User: The target is a DUF2017 domain-containing protein from Actinomycetes, and the binder is a 63-residue minibinder.
Target sequence: MGLAISVGPGEYEEEFDELSAGLKELGVEWSAPTVRGDLSGRAAHMSFGYSTVHFLRRAYALTKAGRPVTPVSTIPDMEQDSDVVAEEAEMFESHLLCHSDSDGYYVPVDFETPEVVDDQFVGSSQRLLVELRFCAAALGIALAEDGTLSDAEAERINALETPYPFEWLAWLALHEACLMSIESGHAIVFN
Starting binder sequence: SRQEKRLRAAAKTLVSIFKHYYEFQNGDDDDDEDVEEEIIEKLYEKLKKGGSSMAPYVLPLLQ

Predicted starting complex, target first:
């Protein structure tokens, strides 16, 4: 069992009404669109083990601290980076890191800090996209000058021929979910 | 308070991260209550030593 990432209405439309109400109390205006739309992304995998997203979170924290992202396959003790990850979590600024690994949402509204609604994390799809672009180069992911991901690069990432296979899996799934969310107005849902 | 909710949520996420790091490195898929307690206690001591605002919210995650 692991994390599954989806975009758009699931079987829990009642939760979206409650989410919208909670976000409104925090000054974030969002409501789920009534039209589903035609949503597709370039990620071959939208579900994976929980540790996969945590390795991406580690990569983000290291990058933000100005430290190299060492491949997890070469690390004798993952606890050596625990201070950098904990420090980033405490700042409560990262939409990637300050989020659940099994539930919660991202909505396509640009707001600065992650929020907690009814004990679930809610992040901004726009800010998550910025964070993904920020750590791309450290993971060997090539973006265009305008920050966009080419179809050829997306295909290369899907092949996972890299020292960072876990990070690439999560990065591409989340990147494509952000694009679909922003384009459609629908939330990203963690399950 | 809103800040307390944030810190409690962040502490839960951090504990989950460390549990999954341990499982990855040791290949242990079983839920071992003694191992979980050890991980939570080690994390608490690290956060306390560092003066982290999350430290008070880690120990209650011991069941």
């Amino acid at each position: 069992m692991g994390l599954a990432i989806s975009v758009g209405p699931g079987e829990y439309e009642e939760e979206f009404d409650e989410l919208s109400a909670g976000l409104k109390e925090l000054g974030v205006e969002w409501s789920a669109p009534t039209v589903r739309g035609d949503l597709s992304g370039r990620a071959a995998h939208m579900s994976f083990g929980y540790s996969t997203v945590h390795f991406l979170r580690r990569a983000y924290a290291l990058t933000k601290a100005g430290r190299p992202v060492t491949p997890v396959s070469t690390i004798p003790d993952m606890e050596q980076d625990s201070d950098v990850v904990a420090e980033e979590a405490e700042m409560f600024e990262s939409h990637l890191l300050c989020h659940s690994d099994s539930d919660g949402y991202y909505v396509p509204v640009d707001f600065e800090t992650p929020e907690v609604v009814d004990d679930q994390f809610v992040g901004s799809s726009q800010r998550l996209l910025v964070e993904l672009r920020f750590c791309a180069a450290a993971l060997g992911i090539a973006l265009a000058e305008d920050g966009t991901l080419s179809d050829a690069e997306a295909e290369r990432i899907n092949a996972l021929e890299t020292p960072y296979p876990f990070e690439w899996l999560a990065w591409l799934a989340l990147h494509e979910a952000c694009l679909m969310s922003i384009e459609s107005g629908h939330a990203i849902v963690f399950n | 308070s809103r800040q307390e909710k944030r810190l409690r949520a962040a502490a839960k996420t951090l504990v989950s991260i460390f549990k999954h790091y341990y499982e990855f490195q040791n290949g242990d898929d079983d839920d071992d209550e003694d191992v979980e307690e050890e991980i939570i206690e080690k994390l608490y001591e690290k956060l306390k030593k560092g003066g982290s605002s999350m430290a008070p919210y880690v120990l209650p995650l011991l069941q």
Every contact and every effect on binding discussed here is the output of a structure prediction model; none was measured in a laboratory. Each trial edits the parent, meaning the best design so far, and the starting design is the first parent. Trial 1 is F24L, in the binder's helix 1. How does it compare?

Expert: F24L is expected to be a weaker binder, so the parent stays as it is. In the parent, the binder's Phe24 lies against the target's Phe55 and Phe166. With Leu24, the model doesn't settle on a reliable placement, so no replacement contacts can be read. A likely reason is that leucine is smaller and has no aromatic ring to set against those two phenylalanines.

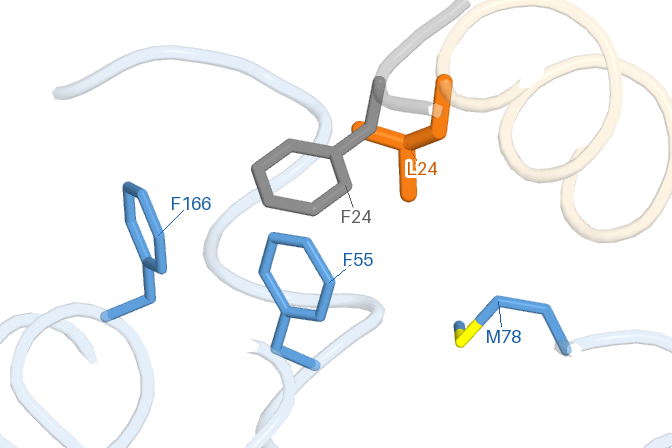
F24L in close-up, with the old side chain in gray, the new one in orange and the target's Phe55, Met78 and Phe166 in blue. Each close-up shows one of several predicted models, with close polar atoms joined by dashes; a bond that most other predictions lack is treated as absent in the text.

User: Trial 2 is R6L, nearer the start of helix 1. What does a leucine do there?

Expert: Predicted binding is weaker, and the parent is unchanged. The binder's Arg6 rests on the target's Phe92 and forms a salt bridge with Glu115. The pose with Leu6 is too uncertain to show what takes over. Leucine carries no charge, so it cannot make that salt bridge, which probably accounts for at least part of the loss.

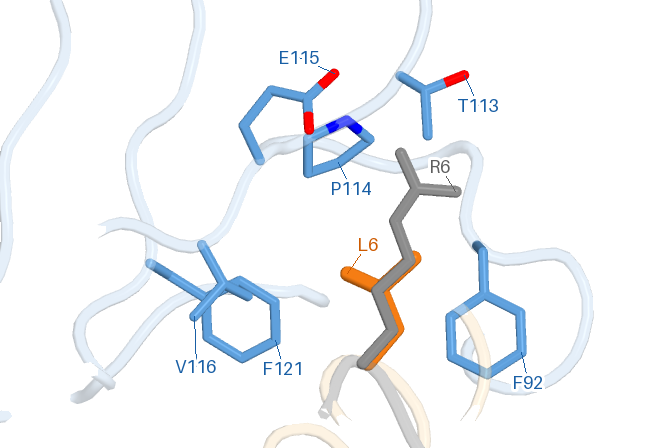
R6L in close-up, with the target's Phe92, Thr113, Pro114, Glu115, Val116 and Phe121.

User: Trial 3 makes two replacements in helix 2, K42R/G50I. Neither Lys42 nor Gly50 has a steady contact with the target in the parent. What happens?

Expert: The pair is predicted to strengthen binding, and K42R/G50I becomes the new parent. Arg42 now forms a salt bridge with the target's Glu79, while Ile50 only grazes Ala86 and Glu87. The new pairing of opposite charges is the clearest visible change and may contribute to the gain. The two replacements arrive together, though, so neither can be given the credit alone.

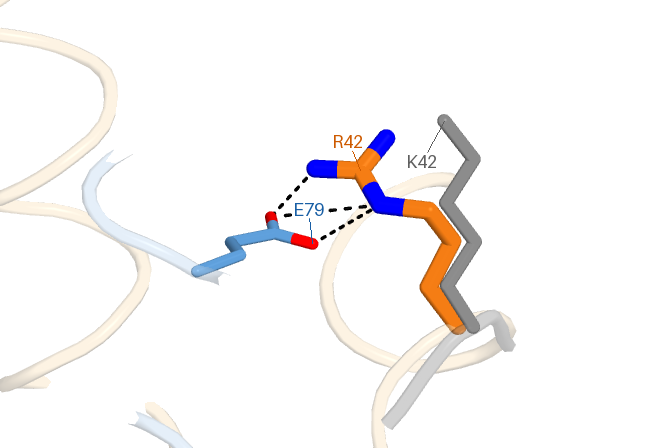
K42R in close-up, with the target's Glu79.

User: Trial 4 is T13M, in the middle of helix 1. How does it fare against the new parent?

Expert: There is a predicted gain, and T13M is carried forward. The parent's Thr13 makes only light contact with the target's Arg57, Leu97, His99 and Phe121. Met13 sits firmly against Leu97 and Phe121. Methionine is longer and more hydrophobic than threonine, which probably suits these two nonpolar neighbors better.

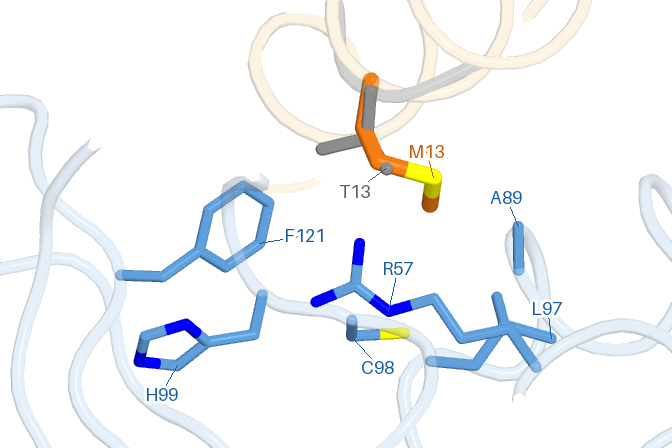
T13M in close-up, with the target's Arg57, Ala89, Leu97, Cys98, His99 and Phe121.

User: Trial 5 is Q25I, near the end of helix 1. Does a hydrophobic side chain work there?

Expert: It is predicted to weaken binding, so the parent keeps Gln25. That glutamine's side chain hydrogen-bonds to the target's backbone at Ile75, Pro76 and Met78, and it also touches Asp77 and Met78. Ile25 keeps the touch on Asp77 and Met78 but loses the hydrogen bonds, because its side chain has no polar group. Nearby, the binder's Tyr22 and Ile39 pick up Met78, and Phe24 picks up Val72. Those extra contacts apparently do not make up for the lost polar ones.

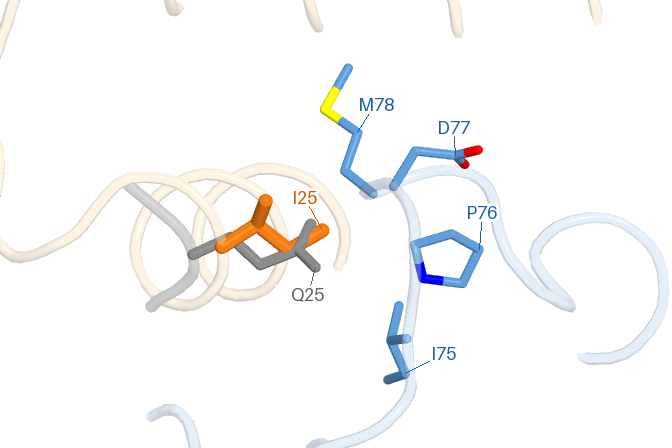
Q25I in close-up, with the target's Ile75, Pro76, Asp77 and Met78.

User: Trial 6 is A10K/H20Y, both in helix 1. What is the result?

Expert: Predicted binding is much weaker, and the parent stands. Before the change, the binder's Ala10 lies against the target's Phe92. His20 touches Tyr50, Ser51 and His54, and hydrogen-bonds to His54 and Asp101. Neither new side chain gets a dependable placement. Lysine is far bulkier than alanine, and tyrosine differs from histidine in size and polarity, so either could disturb the fit. The trial cannot say which one does.

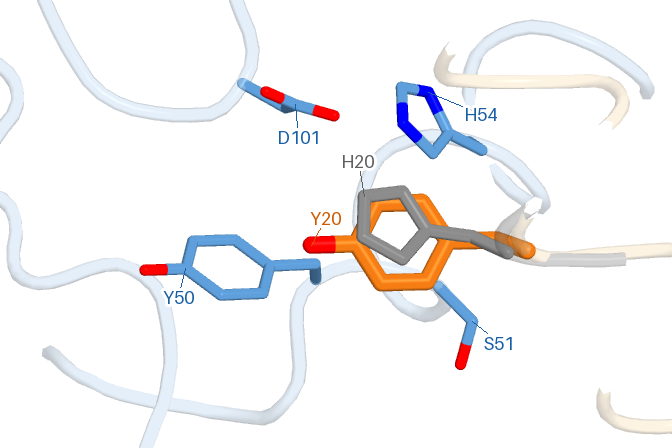
H20Y in close-up, with the variant laid onto the earlier design's pose beside the target's Tyr50, Ser51, His54 and Asp101.

User: Trial 7 is L7N, in the first part of helix 1. How does asparagine do?

Expert: L7N is expected to be a weaker binder and is not carried forward. The binder's Leu7 makes only slight contact with the target's Glu90, and Asn7 has no steady contact at all. Elsewhere, Met54 loses its contact with Ala86 while Phe24 gains one with Val72. These changes are small and mixed, so the contacts don't really explain the loss.

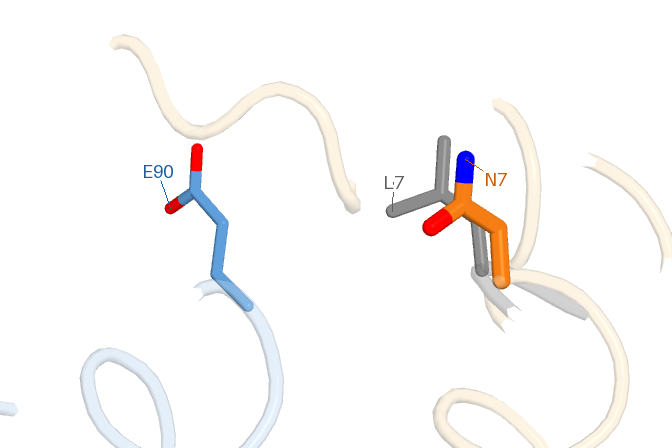
L7N in close-up, with the target's Glu90.

User: Trial 8 is A9V/M54R. Position 9 is in helix 1 and position 54 is in the loop after helix 2. What does the model predict?

Expert: It predicts a large loss, and the parent remains. In the parent, Ala9 lies against the target's Phe121, and Met54 covers Ala86, Ala89 and Glu90. The model cannot place Val9 or Arg54 with confidence. Arginine's charge might have been expected to suit Glu90, but any such benefit doesn't show in the result. Since both positions change at once, the loss can't be pinned on either.

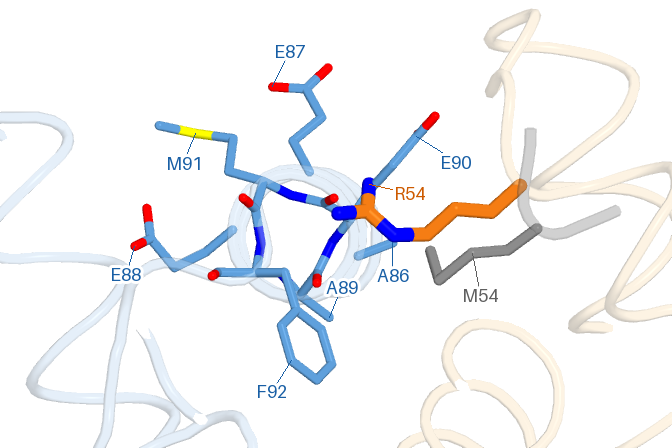
M54R in close-up, with the variant laid onto the earlier design's pose beside the target's Ala86, Glu87, Glu88, Ala89, Glu90, Met91 and Phe92.

User: Trial 9 is Y21K/M54F, again one helix 1 position and the same loop position. What follows?

Expert: Binding is predicted to diminish sharply, so neither replacement is kept. The binder's Tyr21 lies against the target's His54, Phe55 and Met78, while Met54 covers Ala86, Ala89 and Glu90. Both new side chains end up in unreliable poses. Lysine gives up tyrosine's aromatic ring next to Phe55, which may hurt, but the share due to M54F is unknown.

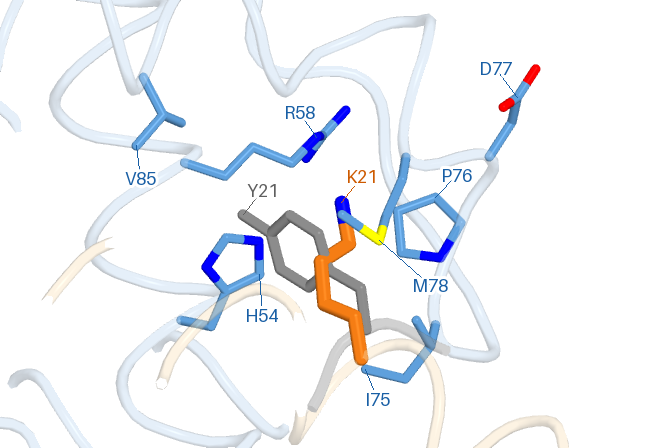
Y21K in close-up, with the target's His54, Arg58, Ile75, Pro76, Asp77, Met78 and Val85.

User: Trial 10 is F18W, in helix 1. Does the larger aromatic side chain change anything?

Expert: Predicted binding is essentially unchanged, and the parent keeps Phe18. That phenylalanine touches the target's Ser82; Trp18 touches Ser82 and also Glu79. The binder's Ala10 gains contact with Ala89, while Gln25 loses Asp77. Both side chains are large and aromatic, which may be why the position tolerates the swap.

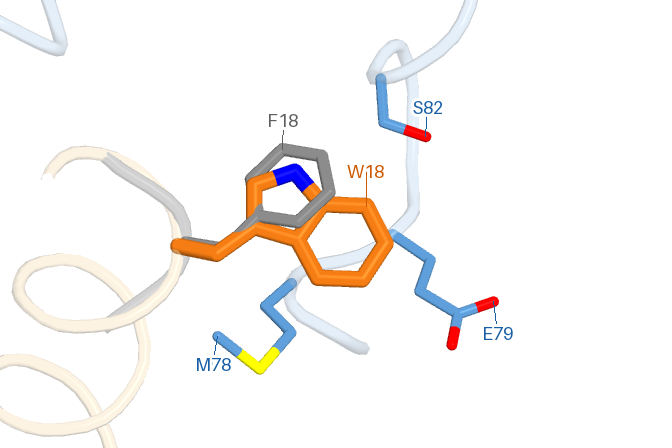
F18W in close-up, with the target's Met78, Glu79 and Ser82.

User: Trial 11 is R6M/M54Q, returning to position 6 in helix 1 and position 54 in the loop. How does the pair compare?

Expert: It is expected to be a far weaker binder, and the parent is retained. In this parent, Arg6 rests on the target's Phe92 and hydrogen-bonds to Thr113, while Met54 still covers Ala86, Ala89 and Glu90. Neither Met6 nor Gln54 is placed reliably. Methionine lacks arginine's charge, and glutamine is more polar than the methionine it replaces, so both changes are plausible causes that this trial cannot separate.

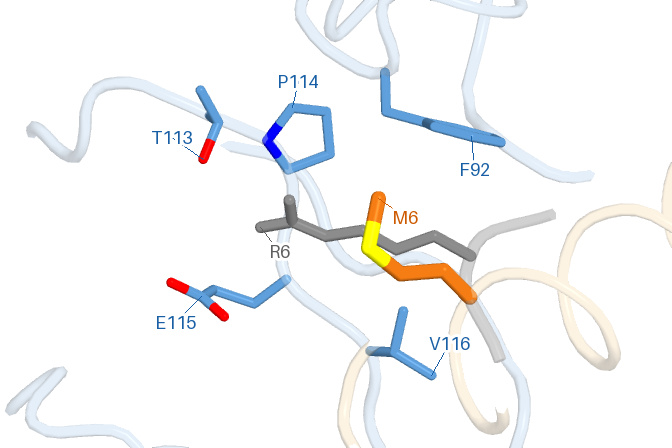
R6M in close-up, with the target's Phe92, Thr113, Pro114, Glu115 and Val116.

User: Trial 12 is R2P/F24E, with both positions in helix 1. What happens to the interface?

Expert: There is a large predicted loss, and the parent stays. The binder's Arg2 has a salt bridge with the target's Glu115, and Pro2 has no steady contact. Phe24 leaves Phe55 and Phe166; Glu24 instead touches Gly49 and hydrogen-bonds to both the side chain and the backbone of Ser51. Three other contacts go too: Arg6 with Thr113, His20 with Ser51, and the hydrogen bond from Gln25 to the backbone of Ile75. The new hydrogen bonds seem unable to offset losing a charge pair and an aromatic contact, though the two replacements can't be weighed separately.

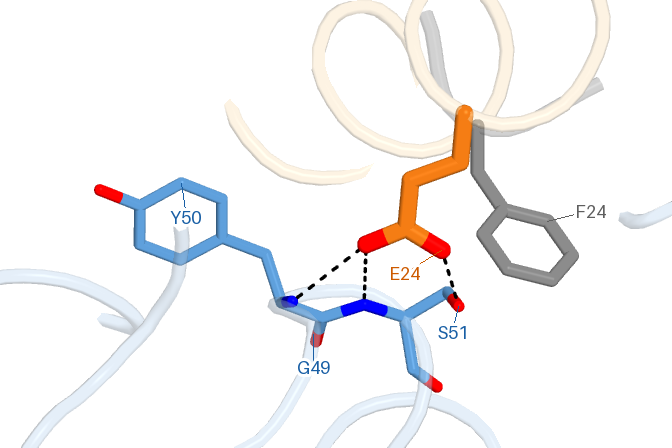
F24E in close-up, with the old binder laid onto the new pose beside the target's Gly49, Tyr50 and Ser51.

User: Trial 13 is R6K/I17Q, both in helix 1. Where does that lead?

Expert: Predicted binding is stronger, and R6K/I17Q becomes the parent. Lys6 keeps the contact with the target's Phe92, forms a salt bridge with Glu115, and hydrogen-bonds to the backbone of Pro114, in place of Arg6's hydrogen bond to Thr113. Gln17 stays against His54, just as Ile17 did. Phe24 adds Ser51 and Met78, and Phe18 adds Glu79. Against that, Leu14 loses Ala89, His20 its hydrogen bond to His54, and Gln25 its hydrogen bond to the backbone of Ile75. The positive charge beside Glu115 probably helps, but the gain belongs to the pair.

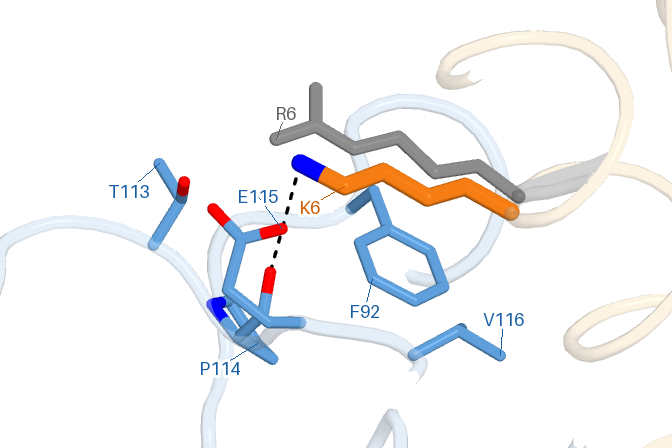
R6K in close-up, with the target's Phe92, Thr113, Pro114, Glu115 and Val116.

User: Trial 14 is F24Y/K46E, one position in helix 1 and one in helix 2. How does it compare with this parent?

Expert: The pair is predicted to weaken binding, so it is dropped. Phe24 touches the target's Ser51, Phe55, Val72, Met78 and Phe166; Tyr24 keeps only Phe55, Val72 and Phe166. Lys46 makes light contact with Glu79 and Ser82, whereas Glu46 hydrogen-bonds to Ser82 but brings its negative charge close to Glu79. That repulsion may contribute, as may the reduced contact at position 24, and the trial doesn't divide the blame.

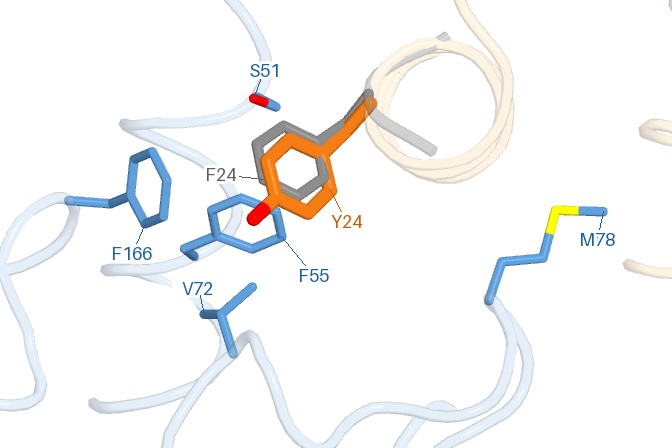
F24Y in close-up, with the target's Ser51, Phe55, Val72, Met78 and Phe166.

User: Trial 15 is D30V, in the loop between the helices. What does it do?

Expert: It leaves predicted binding about the same, and the parent is kept. Neither Asp30 nor Val30 has a steady contact with the target, which fits the lack of effect. The one listed difference is elsewhere: Lys6 no longer rests against Glu115.

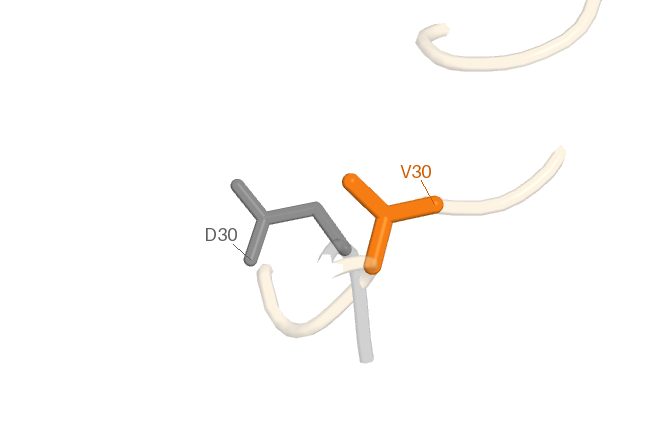
D30V in close-up, where no target residue is close enough to be drawn.

User: Which design is best overall, and what does this target want from a binder?

Expert: The best is the parent from trial 13, which carries K42R, G50I, T13M, R6K and I17Q. It is expected to be a far stronger binder than the starting design.
Final binder sequence: SRQEKKLRAAAKMLVSQFKHYYEFQNGDDDDDEDVEEEIIERLYEKLKKIGSSMAPYVLPLLQ

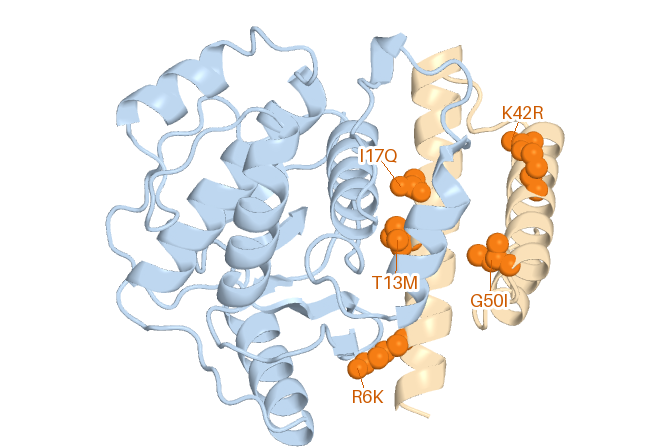
The whole final complex, with the target in pale blue, the binder in pale orange and the side chains that differ from the start as orange spheres.

The predictions favor a helix 1 that combines charge at one end with aromatic and hydrophobic contact further along. Position 6 wants a long, positively charged side chain near the target's Glu115 and Phe92: leucine alone is predicted to be worse, methionine fails as part of a pair, and lysine succeeds as part of another. Arg2 also pairs with Glu115, though its only replacement came with F24E.

Position 24 favors phenylalanine, set among Phe55, Phe166 and their neighbors. Leucine alone is predicted to be weaker, and so are the pairs containing tyrosine or glutamate. Position 18 accepts either phenylalanine or tryptophan, and position 13 gains from methionine. Position 25 favors glutamine over isoleucine, most likely for its polar side chain, although the final model shows only its contact with Met78. Leu7 is also worth keeping, for reasons the contacts leave unclear.

In helix 2, arginine at position 42 suits the target's Glu79, with the caveat that it was tried only alongside G50I. Negative charge near Glu79 looks unwise, though K46E was tested only with F24Y. In the loop, Met54 is best left alone: arginine, phenylalanine and glutamine all appear in pairs with large predicted losses, but never by themselves. The same caution covers Ala9, Ala10, His20 and Tyr21. Position 30, away from the target, looks free to vary, at least between aspartate and valine.